The target is a bacterial uracil-DNA glycosylase-like domain-containing protein.

Target sequence: MKIHPFVEAVASLQFEDCFNPYSDRCEVHDRRDAPRRRAAALSAMLRRAAQEPVDAIWIGRDLGYRGGRRTGLALTDDVHMTHHARRWNLDLSEERPTKGSAVSERTAAVIWKMLEHIDARIFLWNVFPLHPHDAGDPFSNRQHNARERRAGEELLRQLIVLLRPARIIAIGNDAAAAVHRITDSVPVICVRHPSYGGQTQFEGQIAELYGHFAGTDSLF

Starting binder sequence: DDDDDDDDDDDDEDFLEALYAFFAKFSVQFYANMDDDFNSEDKVAYLLAESIMEAIYTLMFQLQSKKS

Here is the predicted structure of the unmutated complex.
Amino acid sequence: MKIHPFVEAVASLQFEDCFNPYSDRCEVHDRRDAPRRRAAALSAMLRRAAQEPVDAIWIGRDLGYRGGRRTGLALTDDVHMTHHARRWNLDLSEERPTKGSAVSERTAAVIWKMLEHIDARIFLWNVFPLHPHDAGDPFSNRQHNARERRAGEELLRQLIVLLRPARIIAIGNDAAAAVHRITDSVPVICVRHPSYGGQTQFEGQIAELYGHFAGTDSLF
Amino acid sequence: DDDDDDDDDDDDEDFLEALYAFFAKFSVQFYANMDDDFNSEDKVAYLLAESIMEAIYTLMFQLQSKKS
Repeated sequence: MKIHPFVEAVASLQFEDCFNPYSDRCEVHDRRDAPRRRAAALSAMLRRAAQEPVDAIWIGRDLGYRGGRRTGLALTDDVHMTHHARRWNLDLSEERPTKGSAVSERTAAVIWKMLEHIDARIFLWNVFPLHPHDAGDPFSNRQHNARERRAGEELLRQLIVLLRPARIIAIGNDAAAAVHRITDSVPVICVRHPSYGGQTQFEGQIAELYGHFAGTDSLF
Repeated sequence: DDDDDDDDDDDDEDFLEALYAFFAKFSVQFYANMDDDFNSEDKVAYLLAESIMEAIYTLMFQLQSKKS
């Protein structure tokens, strides 16, 4: 699959103590061609999503070291790559970029529990699409700095132009603040991040936005 | 006879994608290195870059729609 020029721009980024899943290879967890696999998967999804305006972009803050850092897919861990691909009529069943056992991320599990009941065209993203980590500790999470934030905000602005979302669902206050800095014209709805005891509130807010999740069998 | 064949539209798409990638990379580096408080010249440069990229994307979309 041809690499999307937006993904090329993401892959070109280099920051100190920051893992770029689209150009960097983790010596511990990655297959030899992991960066290419992550860039190709994101490119394929982006090309499918860009064919028509999306209903929403759901935006987190940063790639988590157990989730999107591995998969290259925002809010998506190893366990949910196939589910993510199927929403865009793609098959990534043999395209996992990491070796060994699949790794799950609690946030991704909550996100995908809700997504399995939603039929809308939803593209998943982050304010900062790379994995910033502490110096000397590549399997940690640090906050992105101002320079990293500005790079992420410009990429998000470009993504909004590409995908023409009807609205943005910001997952957490930091994500909401970043979106408000880059657009006034796309409606933004902030929901509670599901971590730190927020899972029930997050689930309730998503159900309110997309309807009851009792399943289709509850309609009989 | 002409130089054109079915590949001319693909070559145009490849060129436009390369051009988009160039401006996308440039715009990210430019914006990342600016201060958080834009002066008026920075705002003009930012808006111009945004306009150029939007125009390139629109043309790429039109070419893809013509092929589909």

Every structure and binding outcome described here is computed, not measured.

## Step 1: Position 32

Binder Ala32, which rests against target Ala151 and makes a backbone hydrogen bond to target Arg150, changes to Arg. The variant ranks far lower, and the starting design remains the parent sequence. No reliable binding arrangement emerges. A long, positive side chain probably fits badly in a close approach beside target Arg147 and Arg150.

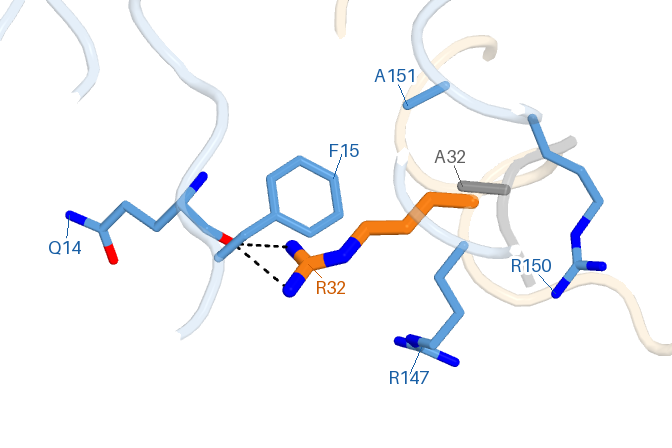
Ala32 to Arg, with the old side chain gray, the new one orange, and target residues including Arg147, Arg150 and Ala151 blue. Each close-up shows one of several predicted models, with close polar atoms joined by dashes; some don't hold up in repeat predictions, and the text doesn't count them.

## Step 2: Positions 17, 31, 36 and 50

The binder changes are Glu17 to Arg, Tyr31 to Phe, Asp36 to Arg and Glu50 to Leu. The old acids form salt bridges with the target: Glu17 with Lys2 and Arg47, Asp36 with Arg149 and Arg150, and Glu50 with Arg157. Tyr31 lies against target Arg150 and Glu154.

Predicted affinity is far lower, so the parent sequence stays. The binder cannot be placed with confidence. Turning acids into arginines opposite positive target residues is a plausible cause, though no change is isolated.

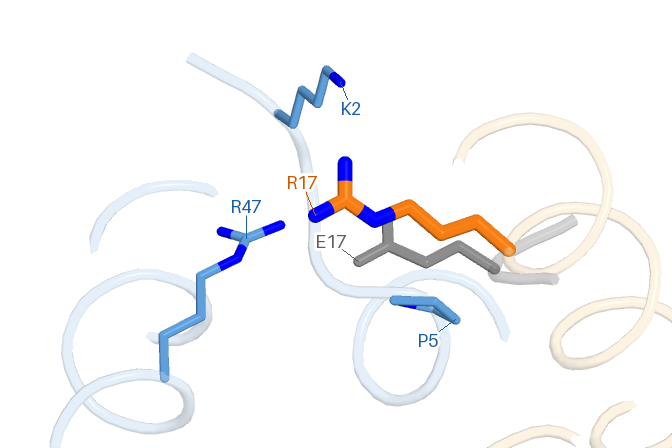
Glu17 to Arg near target Lys2, Pro5 and Arg47.

## Step 3: Positions 24, 29, 50 and 57

This step changes binder Ala24 to Leu, Gln29 to Met, Glu50 to Arg and Tyr57 to Phe. Ala24 makes a backbone hydrogen bond to target Gln158, and Gln29 grazes target Leu13 and Arg147. Glu50 pairs with target Arg157, while Tyr57 touches target Leu162 and hydrogen-bonds to its backbone.

The variant ranks higher and becomes the parent sequence. Leu24 reaches target Phe6, Ala9, Leu155 and Gln158, Met29 settles on target Leu13, and Phe57 covers target Val161 and Leu162. Together, the added nonpolar contacts may outweigh placing Arg50 near the similarly charged target Arg157.

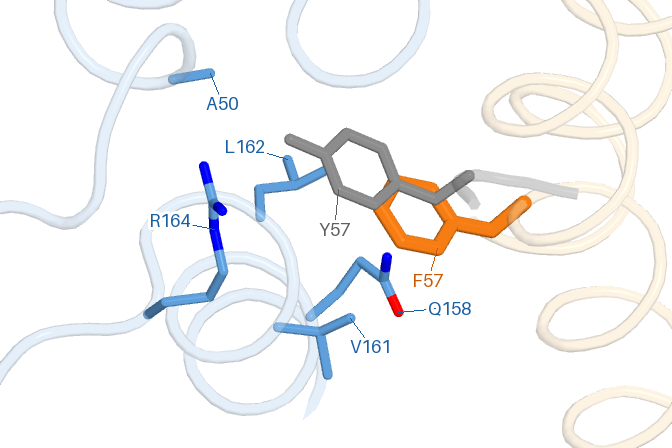
Tyr57 to Phe beside target Gln158, Val161 and Leu162.

## Step 4: Positions 14, 24, 28 and 35

Binder Asp14 changes to Tyr, Leu24 to Ala, Val28 to Leu and Asp35 to Thr. Asp14 pairs with target Lys2, Leu24 fills the patch around target Phe6, and Val28 contacts target Leu13, Ala151, Glu154 and Leu155. Asp35 has no stable partner.

The modelled interaction gets much weaker, and the changes are dropped. Tyr14 touches target Lys2 without a salt bridge, and Ala24 offers only a backbone hydrogen bond to target Gln158. These losses likely matter more than Leu28 newly reaching target Ala9.

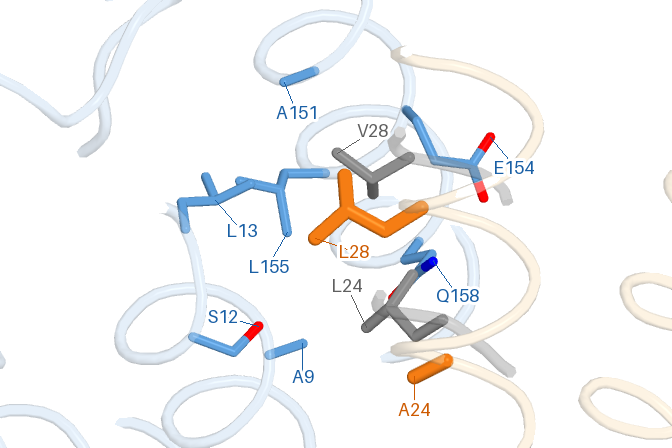
Val28 to Leu and Leu24 to Ala among target Ala9, Leu13, Leu155 and Gln158.

## Step 5: Positions 24, 33 and 57

Here binder Leu24 changes to Glu, Asn33 to Trp and Phe57 to Met. Leu24 sits against target Phe6 and Leu155, Asn33 hydrogen-bonds to target Arg147, and Phe57 lies on target Val161 and Leu162.

This is a far poorer predicted binder and is not kept. Its placement is uncertain, but burying a carboxylate in the largely nonpolar site at position 24 could be costly.

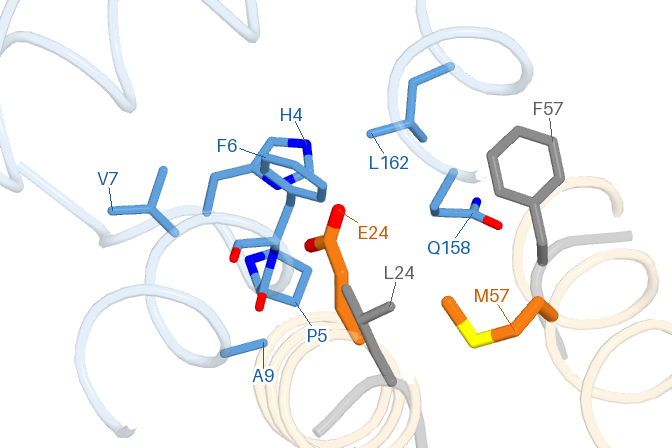
Leu24 to Glu and Phe57 to Met, overlaid on the parent's pose near target Phe6, Ala9, Gln158 and Leu162.

## Step 6: Position 46

Binder Tyr46, which touches and hydrogen-bonds to target Glu154, changes to Trp. Predicted affinity is about the same, and the parent sequence stays. Trp46 makes no lasting target contact. Elsewhere, binder Phe61 meets target His4 and Pro5, while binder Phe57 leaves target Val161 and Leu162. The tyrosine's hydrogen bond seems dispensable, although gains may be offsetting losses.

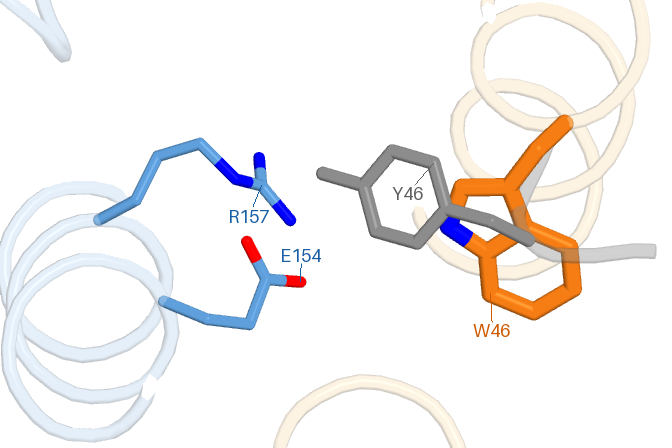
Tyr46 to Trp near target Glu154 and Arg157.

## Step 7: Position 31

Binder Tyr31, lying against target Arg150 and Glu154, changes to Arg. The change is predicted to be advantageous and joins the parent sequence. Arg31 keeps both contacts and adds a backbone hydrogen bond to target Arg150, while binder Ser27 loses its hydrogen bond to target Glu154. Nearby target acids may compensate for the like charge of Arg150, but Arg31 shows no salt bridge, so the contacts explain the gain only partly.

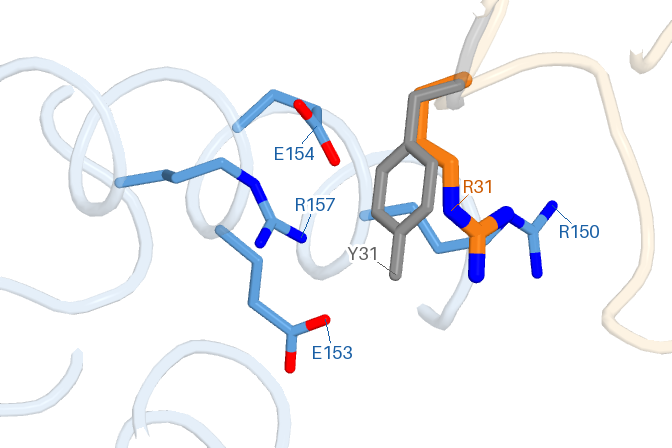
Tyr31 to Arg with target Arg150, Glu153, Glu154 and Arg157.

## Step 8: Position 11

Binder Asp11, which has no consistent target contact, changes to Ala. The ranking is essentially unchanged, and Asp11 is retained. Alanine finds no partner either, suggesting that this position lies outside the interface.

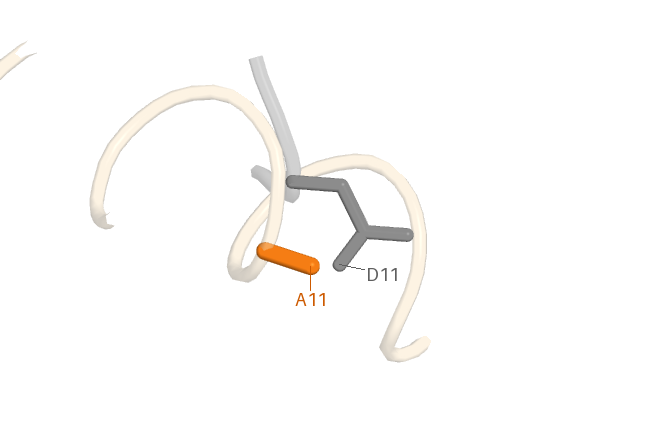
Asp11 to Ala, with no target residue close enough to draw.

## Step 9: Position 25

Binder Lys25, which leans on target Ser12, changes to Ala. This is predicted to be tolerated, with no clear gain, and the parent sequence stays. Ala25 touches target Ala9 instead, so neither lysine's length nor its charge appears essential.

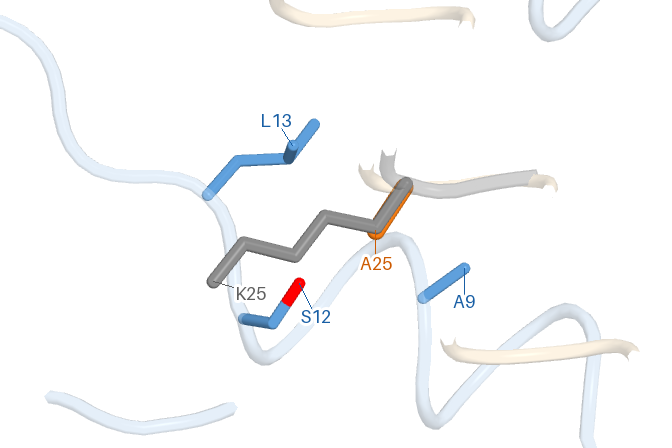
Lys25 to Ala beside target Ala9, Ser12 and Leu13.

## Step 10: Positions 29, 31 and 34

The binder changes are Met29 to Leu, Arg31 to Thr and Met34 to Gln. Met29 contacts target Leu13 and Phe15, Arg31 lies along target Arg150 and Glu154, and Met34 makes a backbone hydrogen bond to that arginine.

The variant ranks lower and is set aside. The backbone bonds to target Arg150 survive, but Leu29 loses target Phe15 and only brushes Leu13, and Thr31 misses target Glu154. The shorter side chains at 29 and 31 may lack the necessary reach.

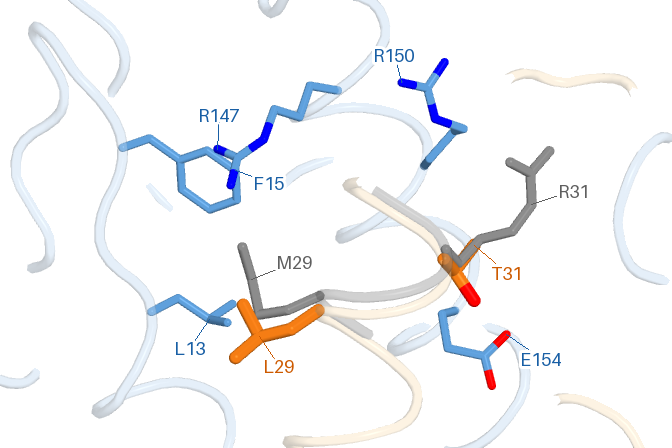
Arg31 to Thr and Met29 to Leu with target Leu13, Phe15, Arg150 and Glu154.

## Step 11: Positions 17, 21, 24 and 25

Binder Glu17 changes to Gln, Ala21 to Val, Leu24 to Ile and Lys25 to Arg. Glu17 pairs with target Lys2 and, like Ala21, touches target Pro5. Leu24 spans target Phe6, Ala9, Leu155 and Gln158, and Lys25 meets target Ser12.

Predicted affinity is lower, leaving the parent sequence in place. Val21 and Arg25 gain contacts, but Ile24 keeps only target Ala9, and Gln17 trades the salt bridge for a hydrogen bond. Isoleucine branches closer to the backbone than leucine and may fit less well, though the lost charge could also contribute.

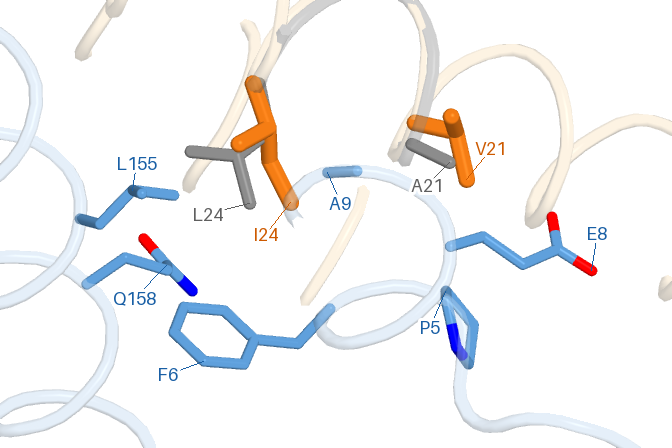
Leu24 to Ile and Ala21 to Val near target Pro5, Phe6, Ala9 and Leu155.

## Step 12: Positions 21, 28, 46 and 53

This step changes binder Ala21 to Met, Val28 to Trp, Tyr46 to Asp and Met53 to Ser. The old residues respectively touch target Pro5, the patch around Ala151 and Leu155, Glu154, and Gln158.

The combination is predicted to be severely damaging and is discarded. No dependable complex results. Tryptophan may be too bulky for the valine's site, although the other changes could share the blame.

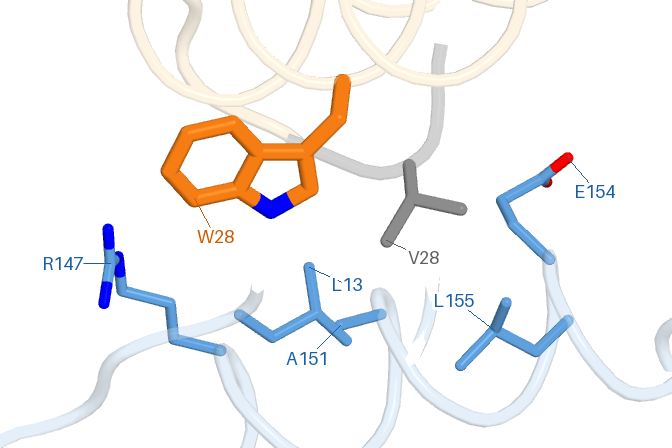
Val28 to Trp, overlaid on the parent's pose among target Leu13, Ala151, Glu154 and Leu155.

## Step 13: Positions 17, 24 and 53

Binder Glu17 changes to Ile, Leu24 to Pro and Met53 to Ile. Glu17 forms the salt bridge to target Lys2, Leu24 occupies the patch around target Phe6, and Met53 touches target Gln158.

The variant ranks far below the parent sequence, which is kept. Its contacts cannot be assigned reliably. Proline lacks a backbone amide hydrogen and probably disturbs the binder's first helix, on top of removing the leucine side chain.

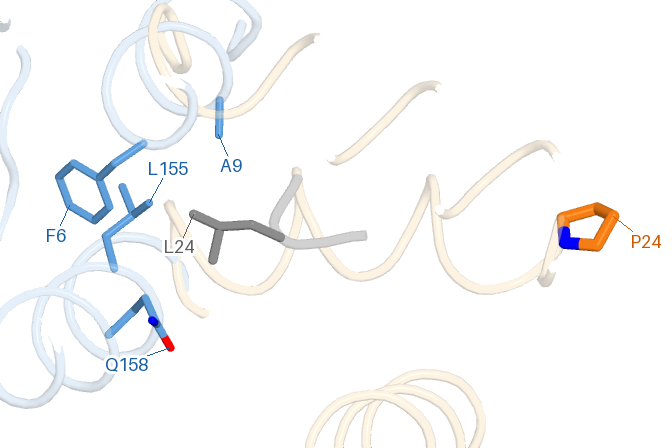
Leu24 to Pro, overlaid on the parent's pose by target Phe6, Ala9, Leu155 and Gln158.

## Step 14: Positions 22, 27 and 46

The binder changes are Phe22 to Ser, Ser27 to Thr and Tyr46 to Leu. Phe22 has no regular target partner, Ser27 skims target Glu154, and Tyr46 rests on and hydrogen-bonds to the same glutamate.

The modelled interaction gets stronger, and all three changes enter the parent sequence. Thr27 now sits against target Glu154, which Leu46 hardly reaches. Binder Tyr20 gains contact with target Phe6, and binder Asp36 forms salt bridges with target Arg149 and Arg150, while binder Met53 leaves target Gln158. The binder may be seated more favorably overall, but no single change can be credited.

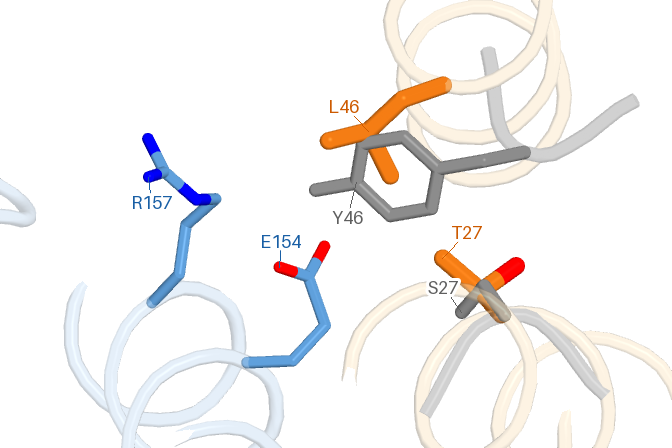
Tyr46 to Leu and Ser27 to Thr near target Glu154 and Arg157.

## Step 15: Positions 24, 28 and 57

Binder Leu24 changes to Ala, Val28 to Ala and Phe57 to Lys. Leu24 and Val28 cover the surface around target Phe6, Leu13 and Leu155, and Phe57 covers target Val161 and Leu162.

The result is a much poorer predicted binder, and the parent sequence stands. No trustworthy pose is found, probably because so much nonpolar contact is removed at once.

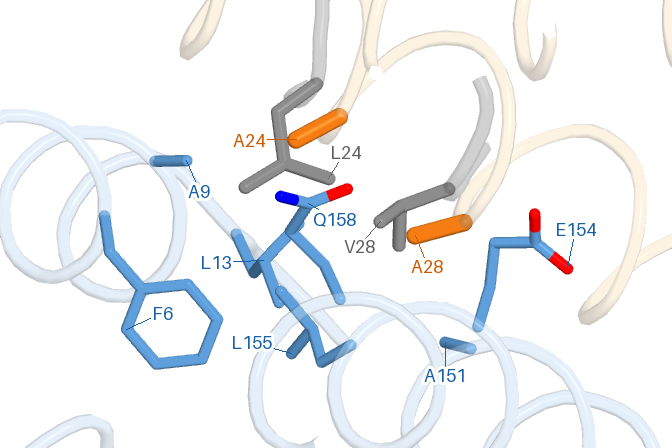
Leu24 to Ala and Val28 to Ala, overlaid on the parent's pose against target Phe6, Leu13, Ala151 and Leu155.

## What the predictions favor

The best design comes from step 14, also carries the changes from steps 3 and 7, and ranks far higher than the start.

Final binder sequence: DDDDDDDDDDDDEDFLEALYASFLKFTVMFRANMDDDFNSEDKVALLLARSIMEAIFTLMFQLQSKKS

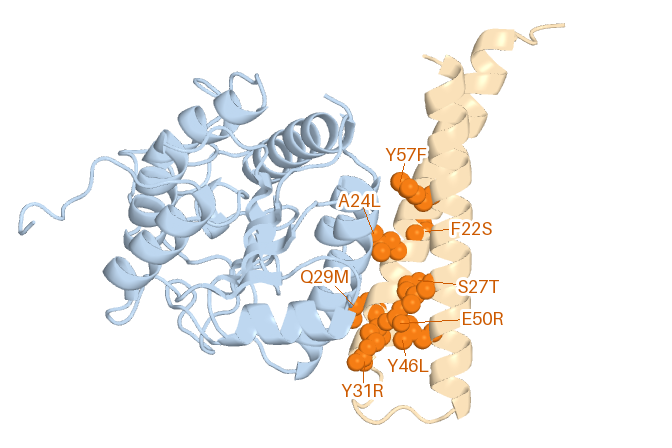
The final complex, with the target pale blue, the binder pale orange, and side chains that differ from the start as orange spheres.

The predictions favor a binder helix with a nonpolar center: Leu24 against target Phe6, Ala9 and Leu155, and a compact Val28 against target Leu13 and Ala151. Around it, flexible Met29 reaches target Leu13 and Phe15, aromatic Tyr20 covers target Pro5 and Phe6, and Phe57 on the second helix covers target Val161 and Leu162. These preferences are inferred from contacts and combined changes.

At the edges, the favored binder keeps Asp14 and Glu17 opposite target Lys2, and Asp36 opposite target Arg149 and Arg150. Thr27 and Arg31 lie against target Glu154, with which binder Arg50 forms a salt bridge. Arg31 is the only gain isolated by a single change. Binder positions 11, 25 and 46 appear more forgiving.

The predictions argue for keeping Ala32 rather than arginine there. With less certainty about individual causes, they also disfavor replacing Leu24 with Ala, Ile, Glu or Pro, resizing Val28, and reversing the charges of Glu17 and Asp36.